# Designing a minibinder for an ACT domain-containing protein

How can a helix grip a surface made largely of strands and loops, where greasy side chains lie beside exposed backbone and charged groups? Nonpolar surface is favorable to bury, but covering a polar group usually costs energy unless it finds a new partner. That is the problem posed by this site on an ACT domain-containing protein from Pseudomonadota. All structures and binding effects here come from computation, and none from experiment.

Target sequence: MPKDFVVTFVARDRPGLVDLMSEVVTAHGGNWLESRMARLAEKFAGIVRVQAPDDKAEAMADALANLSDHGFRVTVEEARTEETAEAGKVLNLEILGPDQPGIVHEISHCLAEHKVSVEELETSLEDAPFAGGKLFRAALTLHLPAGLSEDSLADALEEIGSAVMVDVTFGTPN

Starting 70-residue minibinder: DKKKEYIIILLKILFAEARELIETKGSAKDFYDIYNKLLRLLELITDDKDLYRAAKVMIRYYLKKYEKSQ

Here is the predicted structure of the unmutated complex.
């Protein structure tokens, strides 16, 4: 039976980081299943789910862990292959607000109070030169618990201390 | 196109006035006159959703900032 692993890593950003990881996976007959990765400042980091044949799984995990010799800080954990779907729904939101200290905490606290799980969160700052300031933008993929409506959550988010706007973005379930 | 250029110019002027009223602790009447002009200008932004949303956030931000300065 094949074994799944979750690999987390951070490295100083440079060309060839993904190639190094993928080479290890391929060399052990493994398969790259899903991943989330990004560069921020001078770092490149991410999380990857990989799968290997049972007879090569431990060797692949060891080889991935040994990427620490190539400038990675890496953790490899065996993972369950079973889906962790919850009763409830997936929601994609975009939040636009002012660039104020604590805005991420205000948002995350509201989500936690409503028992909302965050699958993905991307944030950025952008200029609003017509207004003489900066805007905070957040794009989220959320898992709502059963019984919580999209409208209830959007209303709660728009009532946080910062003056934010909440939109369901793009309207496409993924 | 020409309409959007004028809207952006007016936004810049009105926001600069709002910032000055906040910094100088201007009268509520003067601030809410500017705020109401900003709200009316906001409703003229019909063809640029990104501009509309950004302007709305900043209008609400400066309103809260003015009210805290009282």
């Amino acid at each position: 039976m094949p074994k799944d692993f979750v690999v987390t890593f951070v490295a100083r950003d440079r060309p060839g980081l993904v190639d190094l990881m993928s080479e290890v996976v391929t060399a052990h007959g493994g398969n790259w299943l899903e991943s989330r990765m990004a560069r921020l400042a001078e770092k490149f980091a991410g999380i990857v789910r990989v799968q290997a044949p049972d007879d090569k799984a431990e060797a692949m995990a060891d080889a991935l862990a040994n990427l620490s010799d190539h400038g990675f800080r890496v953790t490899v954990e065996e993972a369950r292959t079973e889906e962790t779907a919850e009763a409830g729904k997936v929601l994609n939101l975009e939040i636009l607000g002012p660039d104020q200290p604590g805005i991420v905490h205000e948002i995350s606290h509201c989500l936690a109070e409503h028992k909302v799980s965050v699958e993905e969160l991307e944030t950025s700052l952008e200029d609003a030169p017509f207004a003489g300031g900066k805007l905070f933008r957040a794009a989220l993929t959320l898992h709502l618990p059963a019984g919580l409506s999209e409208d209830s959550l959007a209303d709660a988010l728009e009532e946080i201390g910062s003056a934010v706007m909440v939109d369901v973005t793009f309207g496409t379930p993924n | 196109d020409k309409k959007k250029e004028y809207i952006i110019i007016l936004l810049k002027i009105l926001f600069a006035e709002a910032r000055e009223l906040i910094e100088t602790k201007g009268s509520a009447k003067d601030f809410y006159d500017i705020y109401n002009k900003l709200l009316r200008l906001l409703e003229l932004i019909t063809d640029d959703k990104d501009l509309y949303r950004a302007a709305k956030v900043m209008i609400r931000y400066y309103l809260k900032k003015y009210e805290k300065s009282q």

The binder initially faces the target with helices 1 and 3. Its Leu11, Lys12, Phe15, Leu51, Ala54 and Ala55 surround the target's Phe130, while its Arg53 forms salt bridges with target Glu94 and Asp167. Each design mutates the best binder so far, called the incumbent, and is compared with it. Mutations come in groups, so explanations for individual ones are inferences.

1. What does A54I + V57L do to the starting design? Computed binding goes down sharply. In helix 3, binder Ala54 originally touches target Phe130, and binder Val57 rests against target Leu96, Gly97, Pro98, Leu135 and Met165. Both replacements add bulk, but no reliable complex emerges to show whether crowding is responsible.

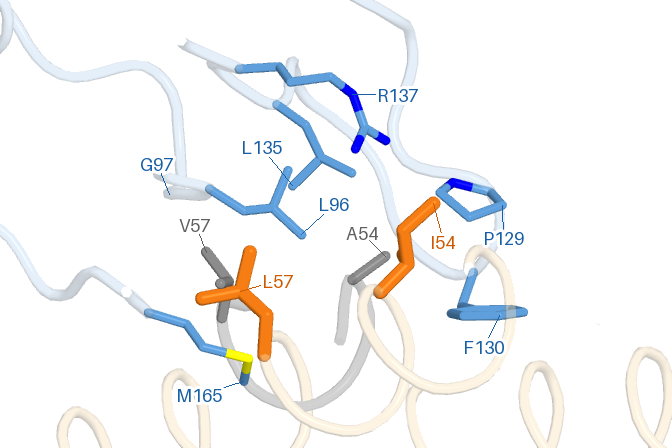
V57L and A54I near target Leu96, Gly97, Phe130 and Met165, with old side chains gray, new ones orange and target residues blue. These views use one predicted model apiece and draw its polar contacts as dashes; the text goes by what most predictions agree on, which may be fewer bonds.

2. How does L11F + M58W + Y61F fare? It is a far poorer predicted binder. In helix 1, Phe11 keeps leucine's contact with target Phe130. In helix 3, Trp58 trades target Ala131 for Pro98, Gly132 and Gly133, and Phe61, lacking a hydroxyl, loses target Gln100. Binder Arg19 also gives up its hydrogen bond to the backbone of target Ala131, so the larger rings may sit awkwardly against this loop.

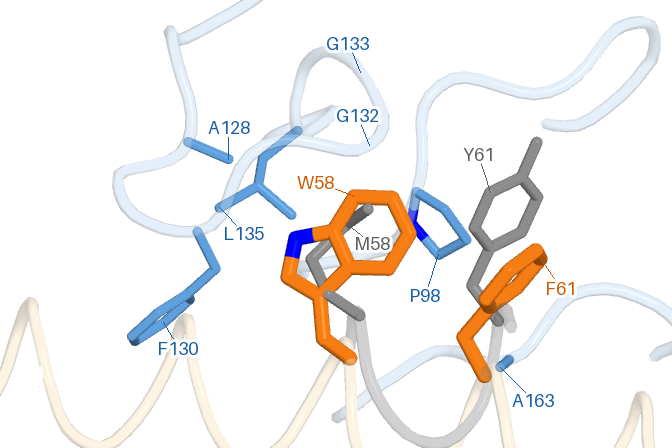
M58W and Y61F near target Pro98, Gly132, Gly133 and Leu135.

3. What happens with R53H + V57L? The design underperforms badly in silico and cannot be placed on the target with confidence. Histidine is shorter than arginine and mostly neutral, making it an unlikely substitute in the salt bridges to target Glu94 and Asp167, though Leu57 may share the blame.

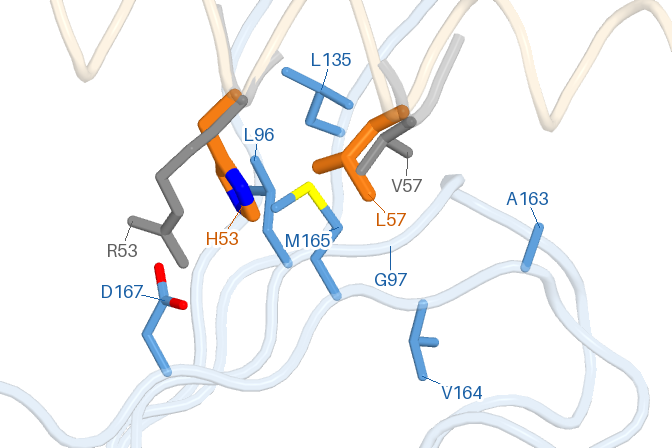
V57L and R53H laid onto the earlier design's pose, near target Leu96, Met165 and Asp167.

4. Does K49R + L51M + V57L improve helix 3? No, computed binding goes down. Binder Arg49 turns a glancing contact with target Asp167 into a salt bridge, but Met51 only grazes target Phe130, and Leu57 loses target Pro98 and Leu135 while gaining Val164. The new charge pair apparently cannot repay the lost packing.

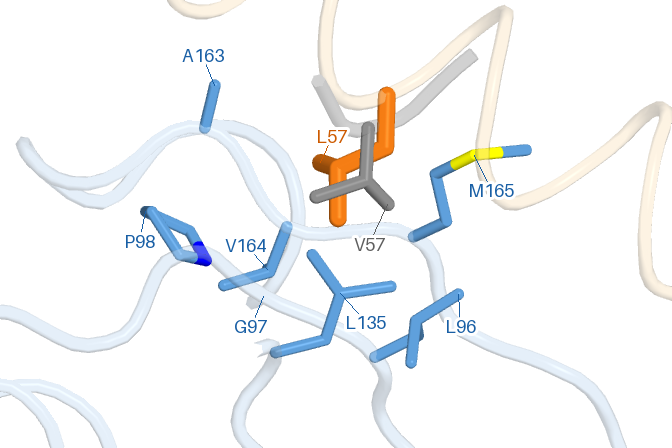
V57L among target Leu96, Gly97, Pro98, Val164 and Met165.

5. What comes of F15W + A55V? The result is a much poorer predicted binder. In helix 1, Trp15 keeps target Ala131 but loses Phe130, which Val55 touches just as alanine does. Binder Arg19 loses its backbone hydrogen bond, and binder Val57 leaves target Pro98. Extra bulk around the target's ring may disturb the seating of both helices.

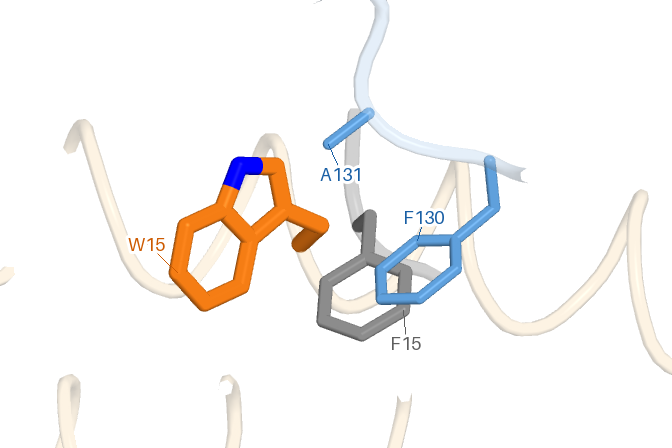
F15W beside target Phe130 and Ala131.

6. And K12S + M58F? This design outperforms the start in silico and becomes the incumbent. Binder Ser12 exchanges lysine's contact with target Phe130 for a hydrogen bond to the backbone of target Ala131, which binder Arg19 releases. Where methionine meets target Ala131 and Leu135, Phe58 spans Pro98, Phe130, Gly133, Lys134 and Leu135. A flat ring plausibly fills this space well, although the credit belongs to the pair.

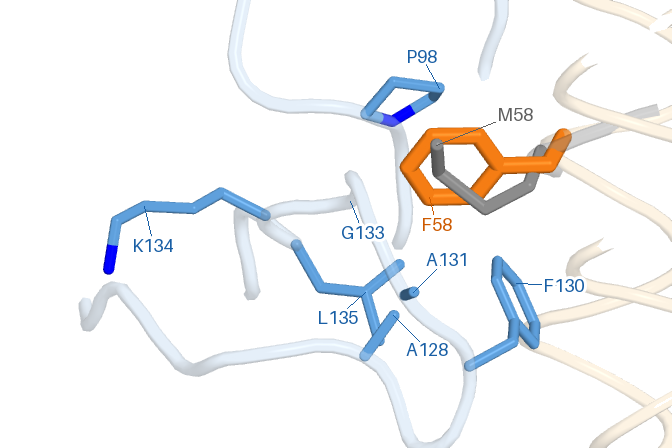
M58F among target Pro98, Phe130, Gly133, Lys134 and Leu135.

7. Where does I8L + F58R lead? Computed binding falls below the incumbent's. In helix 1, Leu8 preserves isoleucine's contacts with target Pro129 and Phe130. Arg58 hydrogen-bonds to the backbone of target Ala131, Gly132 and Gly133 but abandons Pro98 and Leu135, and binder Arg53 loses its bridge to target Glu94. Polar bonds seem a poor exchange for the ring's nonpolar packing.

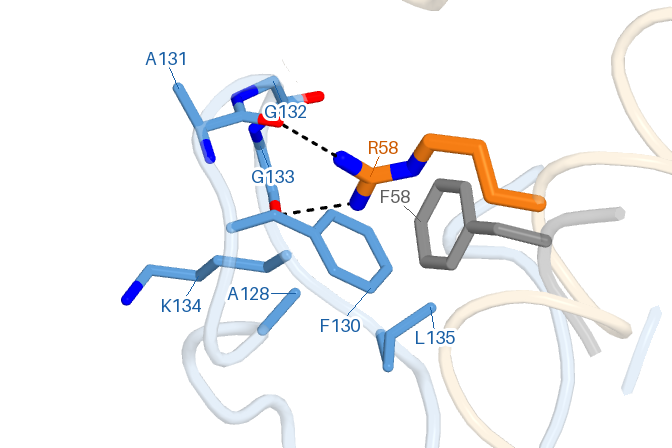
F58R beside target Phe130, Ala131, Gly132 and Gly133.

8. What is the effect of L11V + K56V + F58L? It underperforms by a wide margin in silico. Binder Val11 still meets target Phe130, but Val56 loses lysine's contact with target Met165, and Leu58 merely brushes the surface that phenylalanine covers. The shorter side chains probably leave the interface underfilled.

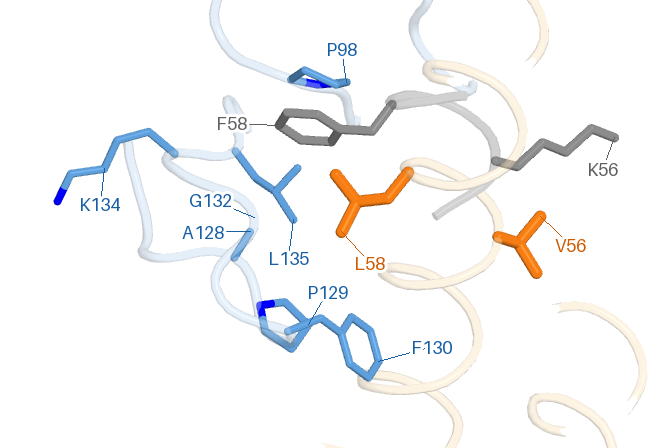
F58L and K56V with target Pro98, Phe130 and Leu135.

9. How does helix 1 respond to S12Y + F15M? Predicted binding drops steeply. Binder Tyr12 leans on target Phe130 and forfeits serine's hydrogen bond to target Ala131, while Met15 keeps its Phe130 contact with a more flexible chain. Binder Phe58 also loses target Lys134. The loop may be too close to accommodate a large residue at binder position 12.

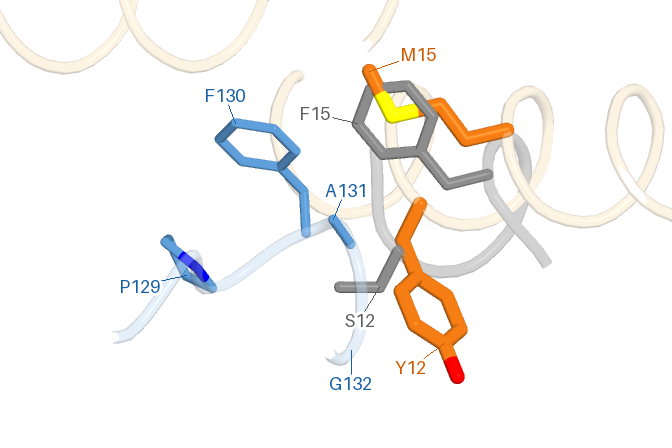
S12Y and F15M beside target Phe130 and Ala131.

10. Is I8R + A55R an improvement? No, it is a far poorer predicted binder. Arg8 lets go of target Pro129 and Phe130, while Arg55 presses on the Phe130 ring that alanine only skims. The binder changes position, and its Leu11 loses that ring too. Long, charged side chains appear ill suited to this nonpolar patch.

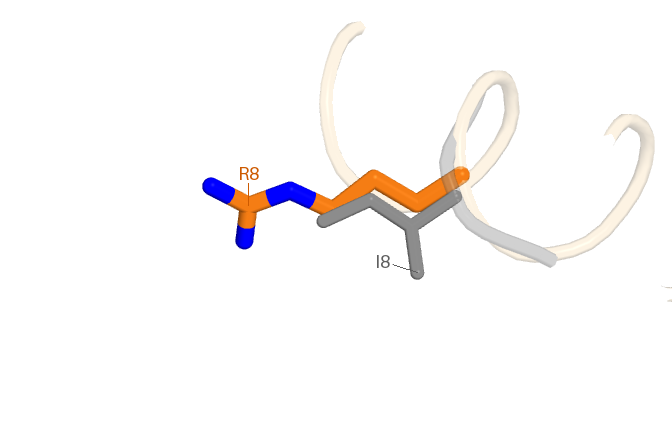
I8R with the old binder laid onto the new pose, and no target residue near enough to draw.

11. What about A54K + A55L? Computed binding goes down heavily. Binder Lys54 gains a salt bridge to target Glu126 but loses Phe130 and approaches the positive Arg137. Leu55 lies against target Phe130, while binder Ile8 and Leu11 lose it. Charge repulsion and crowding could both contribute.

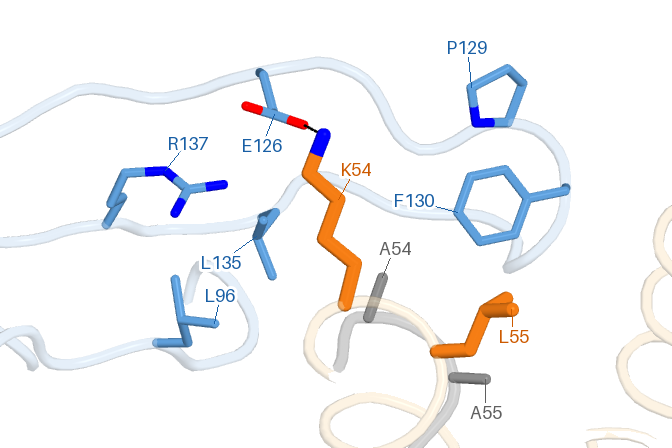
A54K and A55L near target Glu126, Phe130, Leu135 and Arg137.

12. How does I8T + R60K + Y62L compare? It underperforms the incumbent in silico. Toward the end of helix 3, Lys60 retains the hydrogen bond to the backbone of target Val164 and adds Ala163, while Leu62 drops a faint contact with target Gly132. The smaller, more polar Thr8 loses target Pro129 and hardly reaches Phe130, which may be the costlier change.

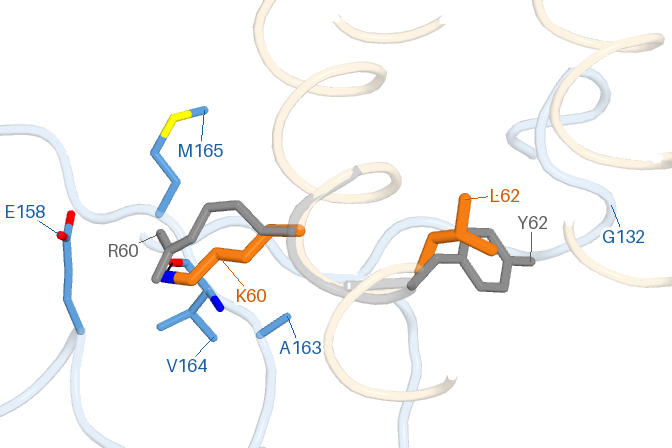
R60K and Y62L near target Gly132, Ala163 and Val164.

13. What follows from R19L + V57L? The design is a much poorer predicted binder. Leu19 loses arginine's light touch on target Ala131 and Gly132. Leu57 keeps valine's partners and adds target Leu96, yet binder Arg53 loses target Glu94 and binder Ala54 loses target Leu135. Every design with Leu57 has fallen short, suggesting that its extra length disturbs the fit of helix 3.

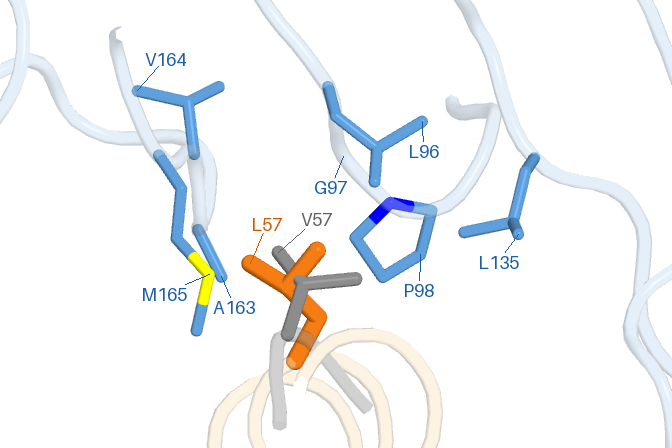
V57L among target Leu96, Gly97, Pro98, Val164 and Met165.

14. What does L10Q + L51S + A54I achieve? Computed binding goes up, and all three mutations carry forward in the new incumbent. Binder position 10 stays off the interface, and Ser51 touches target Phe130 where leucine touches Pro129. Ile54 adds target Leu96 and Pro129 to alanine's Phe130 and Leu135. The binder resettles, with its Arg19 replacing Ser12 as the hydrogen-bond partner of target Ala131. Ile54 also appears in unsuccessful design 1, so it may depend on its neighbors, such as a small Ser51 or Val57 in place of leucine.

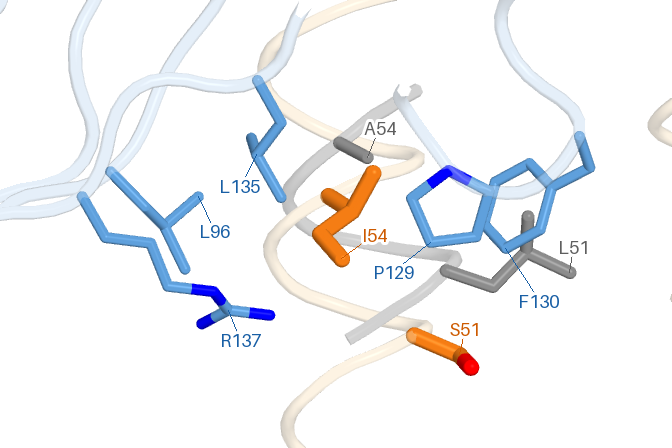
A54I and L51S among target Leu96, Pro129, Phe130 and Leu135.

15. How does S12K + V57P + Y62R perform? It underperforms severely in silico. Binder Lys12 still meets target Phe130, and Pro57 keeps valine's contacts and adds target Asp167, but proline lacks the backbone NH that supports a helix. Arg62 retains tyrosine's hydrogen bond to target Ala131 and loses the one to Gly132. Binder Asp50 also loses its salt bridge to target Arg137.

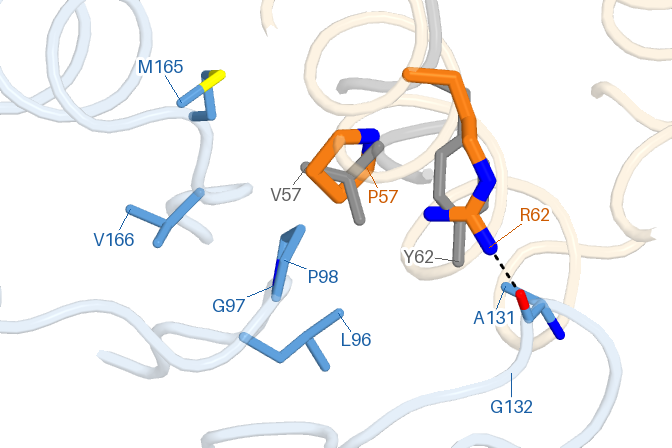
V57P and Y62R near target Gly97, Pro98, Ala131 and Gly132.

16. What results from D50Y + Y62R? Computed binding goes far down. Binder Tyr50 gives up the salt bridge to target Arg137 for fleeting contact with Glu126 and Pro129. Arg62 again misses target Gly132, and binder Arg19 loses target Ala131. These polar links probably help hold the helices in place.

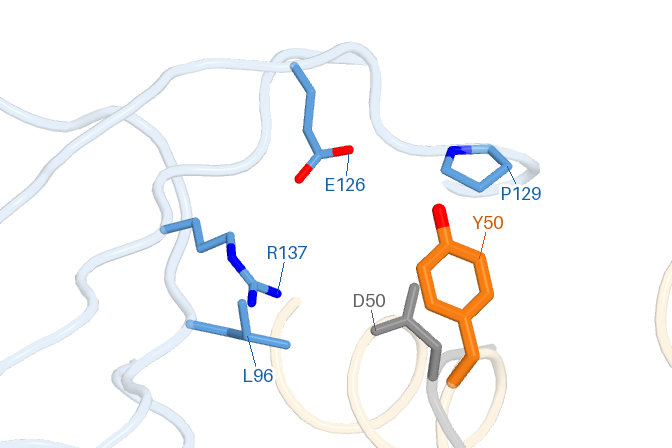
D50Y near target Glu126, Pro129 and Arg137.

17. What does D47G + V57P + Y62R give? It gives a far poorer predicted binder, with no dependable placement on the target. Binder Asp47 sits in a loop and has no lasting target contact to lose. Glycine there and proline within helix 3 might loosen the fold, but no contacts are available to confirm this.

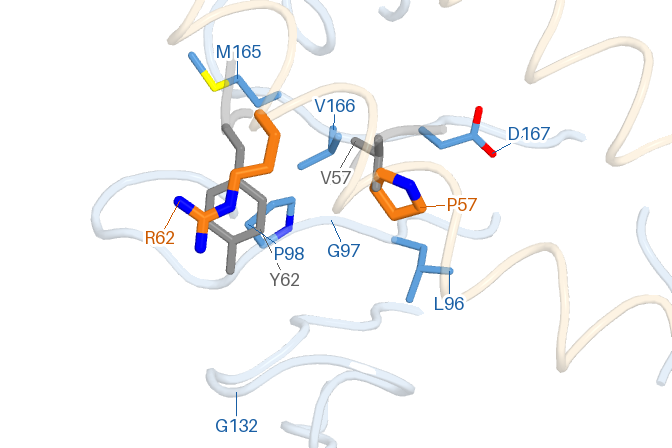
V57P and Y62R near target Gly97, Pro98, Gly132 and Val166.

18. How does R53Y + Y61V turn out? It underperforms greatly in silico, and its bound position is uncertain. In the incumbent, Arg53 bridges to target Glu94 and Asp167 and hydrogen-bonds to Thr169, while binder Tyr61 covers target Pro98, Gln100 and Met165. Removing both the charge and the broad ring presumably weakens two footholds at once.

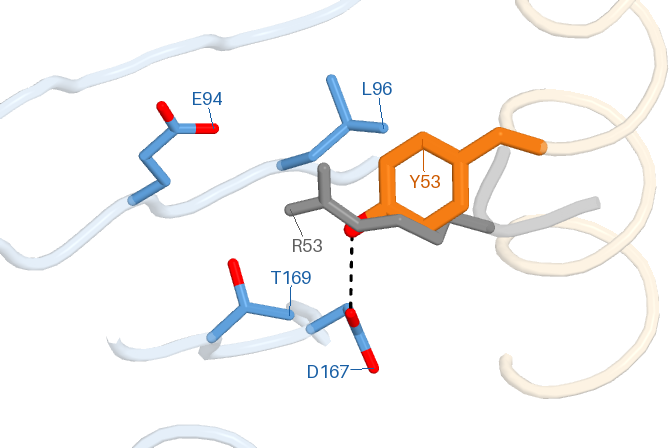
R53Y near target Glu94, Leu96, Asp167 and Thr169.

The best overall is design 14, which carries L10Q + K12S + L51S + A54I + M58F. It is a far better predicted binder than the start, with a confidently modelled interface.

Final sequence: DKKKEYIIIQLSILFAEARELIETKGSAKDFYDIYNKLLRLLELITDDKDSYRIAKVFIRYYLKKYEKSQ

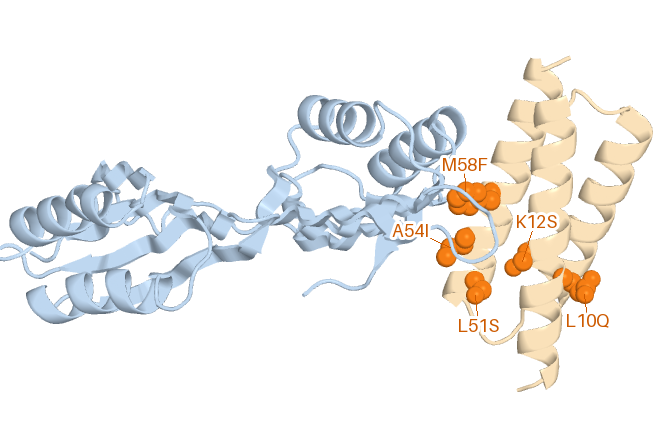
The whole final complex, with the target pale blue, the binder pale orange and side chains that differ from the start as orange spheres.

What does this target want? The predictions favor a close nonpolar fit around its Phe130 and over its Leu96, Pro98 and Leu135. The binder supplies this with Ile8, Leu11 and Phe15 in helix 1, and Ile54, Val57, Phe58 and Tyr61 in helix 3. Small side chains at binder positions 12, 51 and 55 seem to leave room for that packing.

At the edges, the predictions favor matched polar partners: binder Arg53 for target Glu94 and Asp167, binder Asp50 for target Arg137, and binder Arg19 and Tyr62 for the target backbone around Ala131. They disfavor designs with leucine or proline at binder position 57, anything larger than alanine at 55, positive charge at 8, 54 or 58, or replacements for Arg53. Since no mutation is tested alone, these preferences are best treated as clues to which side chains work together.